Client: The target is a bacterial ferredoxin: MIVHYGYLDASGEYFITVDDSKCSVCEEKGCIKACPKSILVERENDYGEKVMVVKDEIRKMLKYVCSECKPSVNRLPLPCVTACPYDAITHSW

The starting nanobody, numbered sequentially along its chain, is: QVQLVESGGGSVQAGGSLRLSCAASGNTSSINNYGWFRQAPGKEREGVAALLRYVDIAYYADSVKGRFTVSLDNAKNTVYLQMNSLKPEDTALYYCAASNSPYGSLFRNPEAADYWGQGTQVTVSA

Predicted complex (target, then binder):
């Protein structure tokens, strides 16, 4: 199941998207450690599967919280995305 | 273009150690991920270890955890695989792989590799 964490406002779309079907087979969850702002946690979904989710209190602030990983120059691969061996994580921006 | 050249393979008795090297040359600044794979006769090629270049995270196959260590020397563009406590089951042709992709799927999917080395043989005798 595809889950979107974030928001849409006048300046754009700010979603982190998780494919639970890919994420649930991952024991590593290296994305959690990879995030420099520690906004990702492991939780159980409605099917009893352990998946990565974005912390509730951060979901409306993603544009600003993720800005460290998204500089206007010399932008590197996103730590949370590159840390996922199953390609379960994408960002809308 | 990137070329990958493995070295360090050989024959060793069980319990021994080997260190494999993978020297990358060419447009290496485009590489985001490195991986080590192996293929034993009659088996499918399997991921052994992966290193994410811009994050301090490495992944290992369950069969090698605690025994193998992957590392990168950025100055030399060389990836190493330190193999300790070797077992006969580790006998295989070992391949270095690299990916330009920002996604970390190389560890689980050899089709994500953009470049492959020629392979280096590791033989572990009982």
């Amino acid at each position: 199941m595809i889950v979107h964490y974030g928001y849409l406002d006048a300046s754009g779309e700010y979603f982190i998207t998780v494919d639970d079907s890919k994420c649930s087979v991952c024991e590593e969850k290296g994305c959690i450690k990879a995030c420099p702002k520690s906004i990702l946690v492991e939780r159980e979904n409605d099917y009893g599967e352990k998946v990565m989710v974005v912390k509730d209190e951060i979901r409306k602030m993603l544009k600003y919280v993720c800005s460290e990983c998204k500089p206007s120059v010399n932008r590197l691969p996103l730590p949370c995305v590159t840390a996922c061996p199953y390609d379960a994580i994408t960002h809308s921006w | 273009q990137v070329q990958l050249v493995e070295s360090g393979g050989g024959s060793v008795q069980a319990g021994g150690s080997l260190r494999l090297s993978c020297a990358a040359s060419g447009n290496t600044s485009s590489i985001n991920n490195y991986g080590w794979f192996r293929q034993a006769p009659g088996k499918e090629r399997e991921g052994v270890a992966a290193l994410l270049r811009y994050v301090d995270i490495a992944y290992y196959a369950d069969s090698v955890k605690g025994r193998f260590t992957v590392s990168l020397d950025n100055a030399k563009n060389t990836v190493y695989l330190q193999m300790n406590s070797l077992k006969p089951e580790d006998t295989a042709l070992y391949y270095c792989a690299a990916s330009n992709s920002p996604y970390g799927s190389l560890f689980r999917n050899p089709e994500a590799a953009d470049y492959w080395g020629q392979g280096t043989q590791v033989t572990v005798s009982a």

All structures and binding effects here are computed rather than measured.

The binder's S105, in CDR3, hydrogen-bonds to the target's D87. Does S105Y reduce affinity?

Consultant: No, predicted affinity increases, and S105Y is kept. Tyrosine still bonds to D87 and also rests against target P85. That added ring contact probably helps, though several contacts shift elsewhere too.

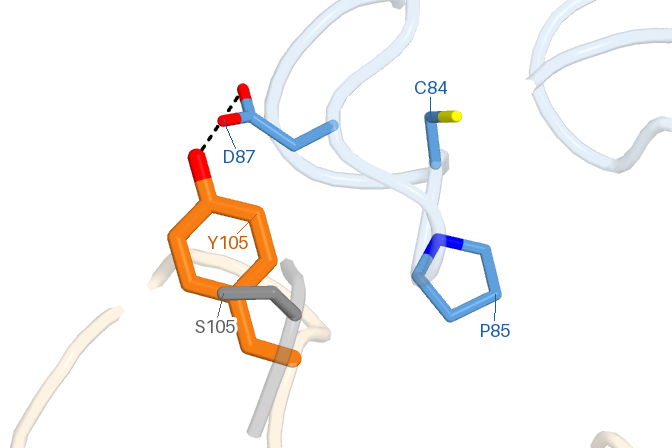
S105Y beside target C84, P85 and D87, with the old side chain gray, the new one orange and target residues blue. Dashes in these pictures mark polar contacts in a single prediction; the discussion ignores those that don't recur across predictions.

Client: Y103 in CDR3 lies against target V81 and T82. Tell me if Y103L compromises binding.

Consultant: Yes, predicted binding is severely compromised. This design cannot be placed reliably on the target, so its contacts are unknown. Leucine may be a poor substitute for a broad, flat ring.

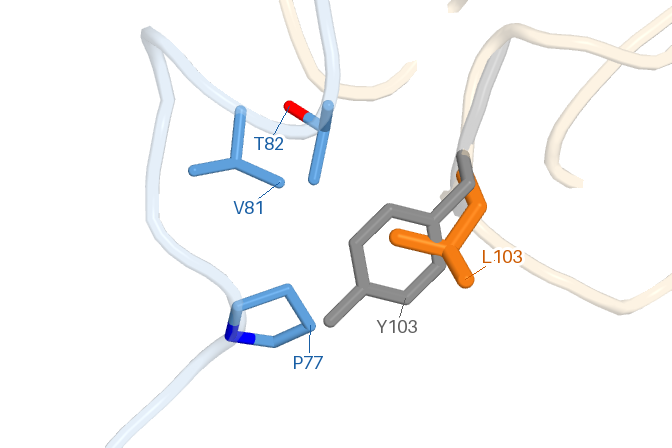
Y103L with target P77, V81 and T82.

Client: R108 in CDR3 touches target P85 and Y86. Up, down, or flat: binding after R108F?

Consultant: Far down in the prediction, with no dependable bound arrangement. Perhaps the site needs arginine's charge or flexible reach, both of which phenylalanine lacks.

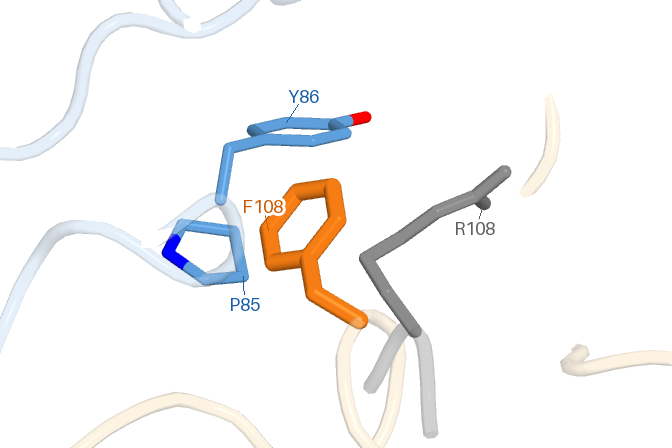
R108F laid onto the earlier design's pose, with target P85 and Y86.

Client: V55 in CDR2 sits among target A34, P79 and A83. Does V55W leave binding intact?

Consultant: No, it impairs modelled binding. Tryptophan keeps those contacts, hydrogen-bonds to target T82 and bonds through its backbone to K33. However, the binder's Y54 loses its hold on target P77 and T82, suggesting that the bulky ring displaces a valuable neighbor.

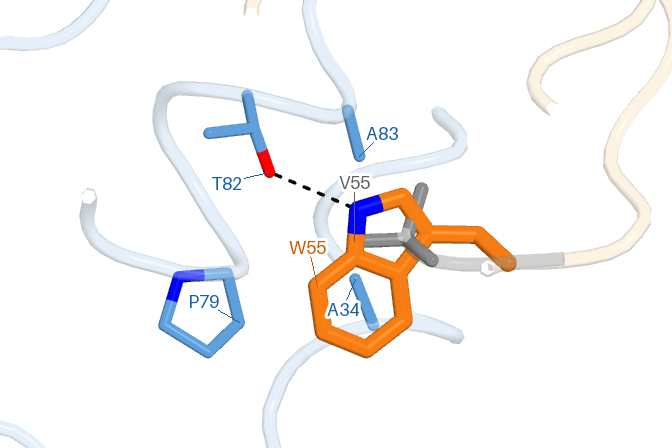
V55W with target A34, P79, T82 and A83.

Client: P102 in CDR3 meets target P77. Does P102Y reduce affinity?

Consultant: No, computed affinity rises, so P102Y joins S105Y in the best design so far. Tyrosine touches the same P77, so the contacts alone don't explain the gain, although aromatic rings often stack well on proline.

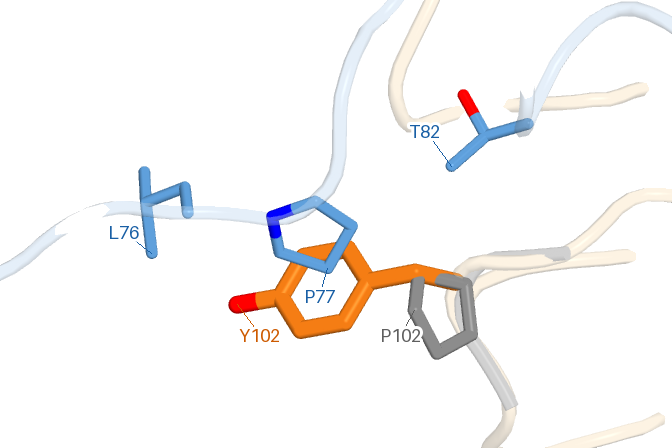
P102Y with target L76, P77 and T82.

Client: Y59 in CDR2 touches target E28 and P85 and hydrogen-bonds to the backbone of G30 and A83. Tell me if Y59F compromises binding.

Consultant: Yes, predicted binding suffers greatly. The ring lies against target E28, G30 and P85, but both hydrogen bonds disappear with the hydroxyl. That is the likeliest cause, though surrounding contacts also rearrange.

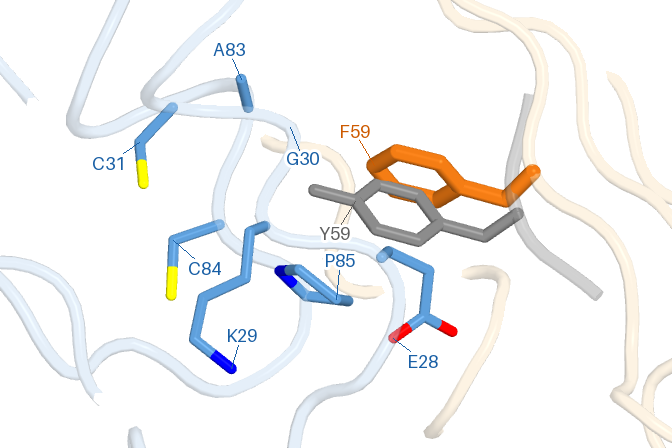
Y59F with target residues including E28, G30, A83 and P85.

Client: Y54 in CDR2 rests on target P77 and T82 and bonds to the P77 backbone. Up, down, or flat after Y54R?

Consultant: Modelled binding is sharply down. Arginine keeps the backbone bond and touches target L76, but no longer nestles against P77 and T82, and binder V55 leaves target A83. The hydrogen bond alone seems insufficient.

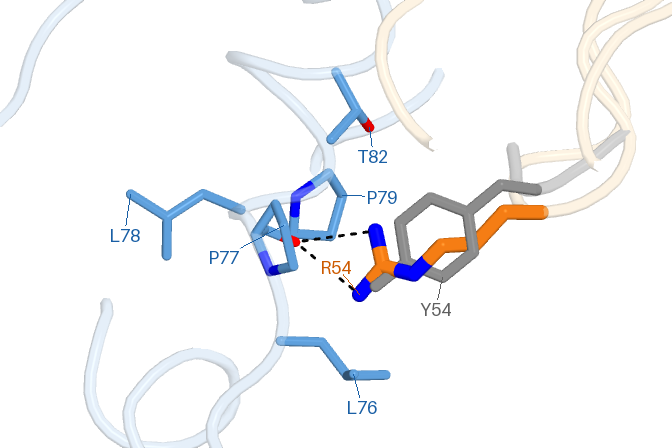
Y54R with target L76 through P79 and T82.

Client: Back at the binder's Y59, with its two bonds to the target backbone, does Y59H leave binding intact?

Consultant: No, it badly impairs predicted binding, and no trustworthy complex emerges. Histidine can form hydrogen bonds, but is probably too short to reach where tyrosine's hydroxyl does.

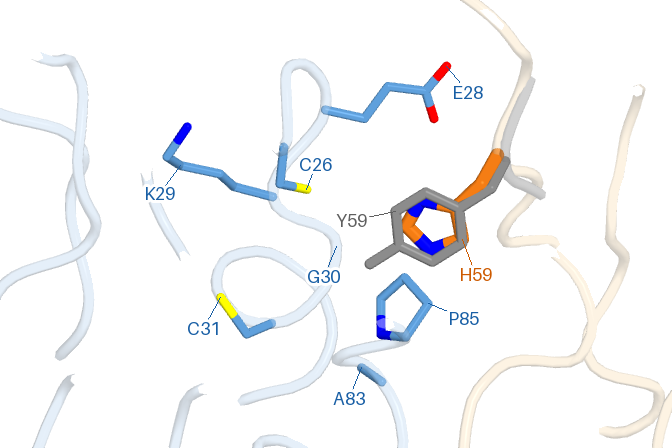
Y59H laid onto the earlier design's pose, with target residues including E28, G30, A83 and P85.

Client: L52 in CDR2 contacts target A83. Does L52F reduce affinity?

Consultant: Yes, expected affinity falls steeply. The binder's placement becomes uncertain, so I can only suggest that the larger, stiffer ring doesn't fit beside A83.

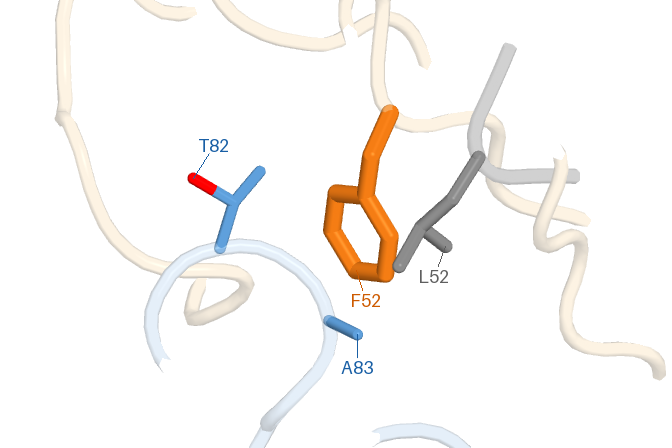
L52F with target T82 and A83.

Client: I57 in CDR2 lies against target G30 and A34. Tell me if I57L compromises binding.

Consultant: It doesn't; it strengthens predicted binding, and I57L is carried forward with the two tyrosines. Leucine touches G30 and K33 on the target helix. Target E28 trades its salt bridge with binder K65 for one with R108 and gains contact with binder F107, while binder Y59 loses its bond to G30. Moving the side chain's branch point may let the loops settle better.

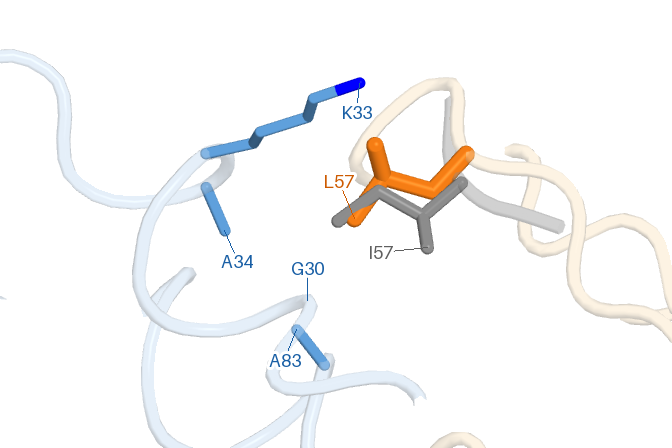
I57L with target G30, K33, A34 and A83.

Client: In that design, binder Y54 touches target L76, P77 and T82 and bonds to the P77 backbone. Up, down, or flat: binding after Y54R now?

Consultant: Far down again, by prediction. Arginine retains the bond and touches L76 and T82, but loses the packing against P77, and binder V55 again leaves target A83. This points to the ring on proline as important.

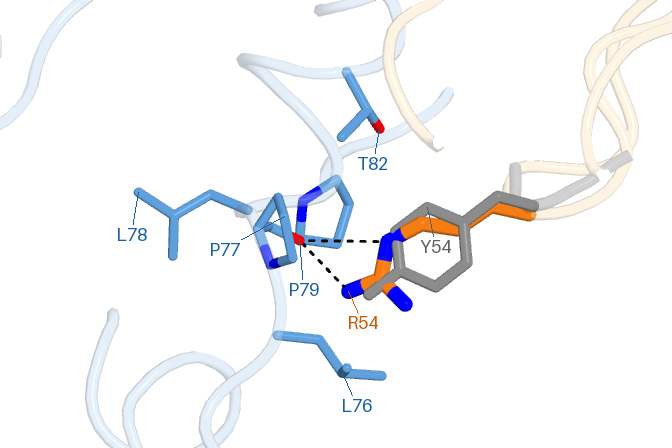
Y54R with target L76, P77, L78, P79 and T82.

Client: Binder Y59 now touches target E28, G30 and P85 and bonds only to the A83 backbone. Does Y59F leave binding intact here?

Consultant: No, computed binding is much weaker. The ring contacts survive, but the bond goes, and binder L52 and V55 both lose A83. The hydroxyl appears to pin CDR2 to this stretch of the target.

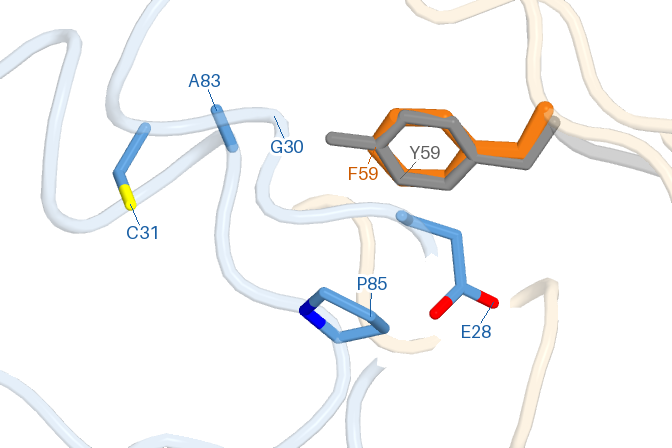
Y59F with target E28, G30, C31, A83 and P85.

Client: Binder Y103 now spans target P77, V81 and T82. Does Y103T reduce affinity?

Consultant: Yes, predicted affinity drops a long way. Threonine only grazes T82. Taken with the leucine design, this suggests that the patch needs a large ring to cover it.

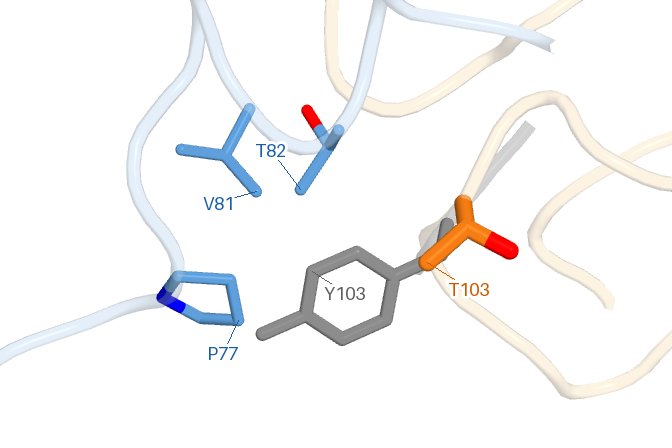
Y103T with target P77, V81 and T82.

Client: L106 in CDR3 makes no consistent contact with the target. Tell me if L106Y compromises binding.

Consultant: Yes, modelled binding is compromised. Tyrosine finds no lasting contact either, while binder Y105 loses its bond to target D87 and binder V55 loses target A83. The effect is presumably indirect, through the loop's shape.

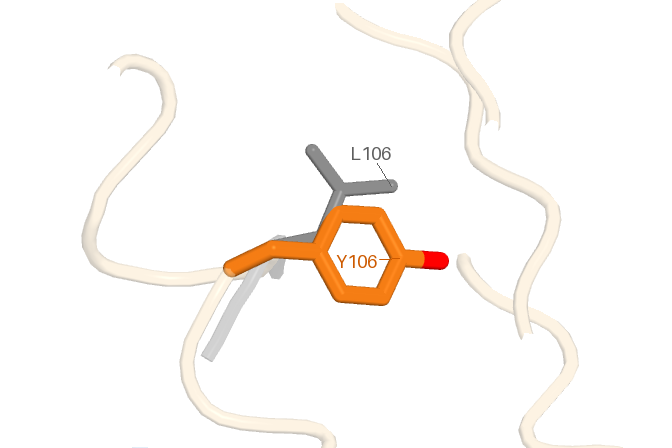
L106Y, with no target residue close enough to be drawn.

Client: Binder R108 now forms a salt bridge with target E28, touches P85 and Y86, and hydrogen-bonds to Y86. Up, down, or flat after R108T?

Consultant: Predicted binding is steeply down. Threonine merely touches Y86, and binder F107 loses target E28. Binder K65 takes over the salt bridge, but apparently cannot make up for the long arginine linking several target residues.

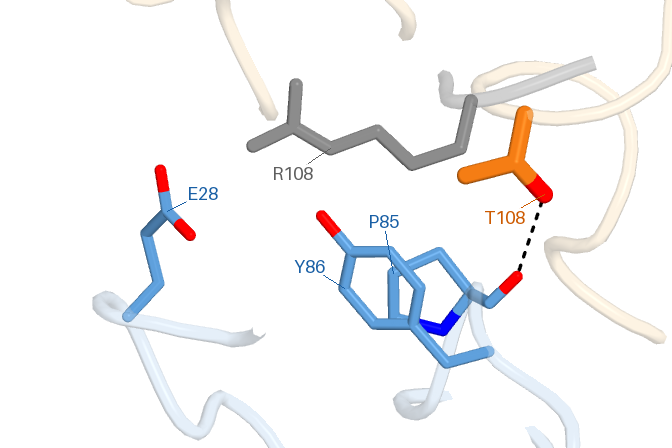
R108T with target E28, P85 and Y86.

Client: Returning to binder Y54, against target L76, P77 and T82, does Y54H leave binding intact?

Consultant: No, it greatly impairs expected binding. Histidine just brushes T82 and makes no bond to P77, while binder V55 and F107 lose target A83 and E28, respectively. The smaller ring probably lacks the reach.

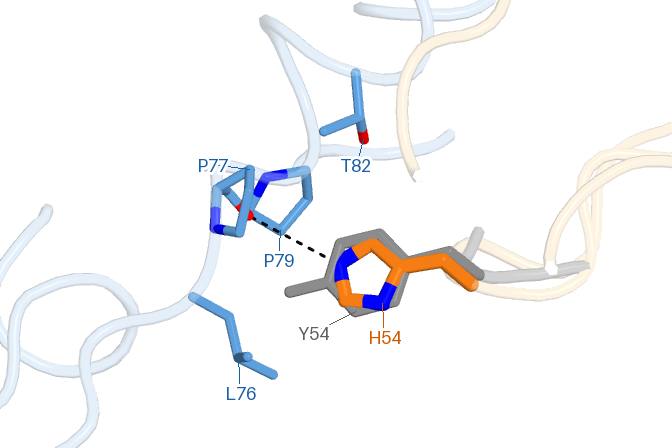
Y54H with target L76, P77, P79 and T82.

Client: Starting from that same tyrosine and its contacts, does Y54L reduce affinity?

Consultant: Yes, computed affinity decreases markedly. Leucine keeps no stable contact with the target, so being hydrophobic seems not to be enough here.

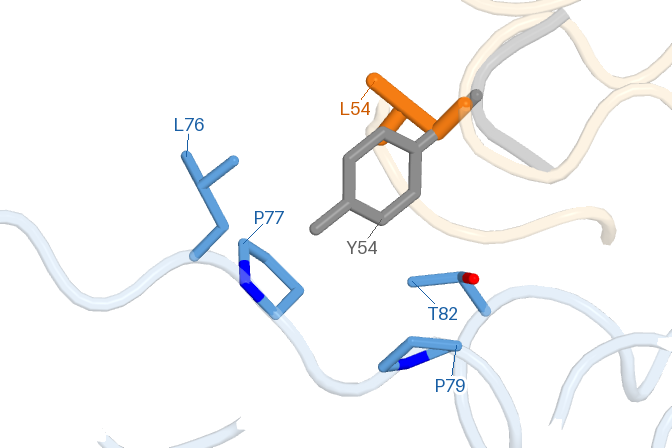
Y54L with target L76, P77, P79 and T82.

Client: Which design is best overall?

Consultant: The one with the replacements I57L, P102Y and S105Y. It is predicted to bind far better than the start, with a confidently modelled interface: QVQLVESGGGSVQAGGSLRLSCAASGNTSSINNYGWFRQAPGKEREGVAALLRYVDLAYYADSVKGRFTVSLDNAKNTVYLQMNSLKPEDTALYYCAASNSYYGYLFRNPEAADYWGQGTQVTVSA

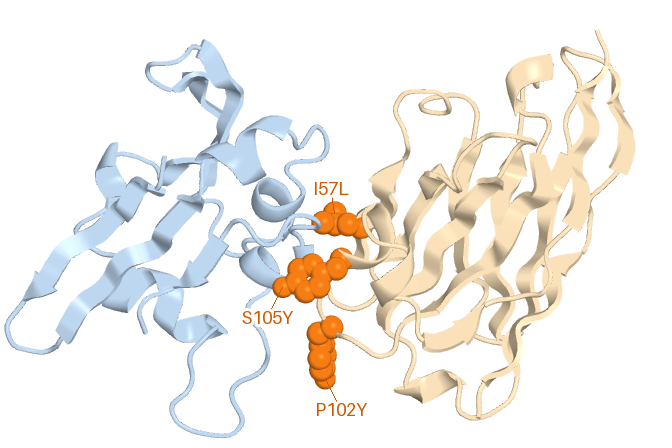
The whole final complex, with the target pale blue, the binder pale orange and the side chains that differ from the start as orange spheres.

Client: What does this target want from a binder?

Consultant: The predictions favor tyrosines laid against its prolines. Binder Y54, Y102 and Y103 gather around target P77, while Y59 and Y105 meet target P85. Several also make hydrogen bonds: Y54 to the P77 backbone, Y59 to the A83 backbone and Y105 to D87. Binder G104 adds a backbone bond to target T82, though no replacement tests it.

They also favor a long, positive arginine at binder position 108, reaching target E28 and Y86, and modest aliphatic side chains in CDR2: leucine at 52 and 57 and valine at 55. They argue against adding bulk at 52 or 55, removing the hydroxyl at 59, or exchanging the tyrosines at 54, 59 and 103 for smaller or nonaromatic residues. Even binder position 106, with no regular target contact, is predicted to do better as leucine than as tyrosine.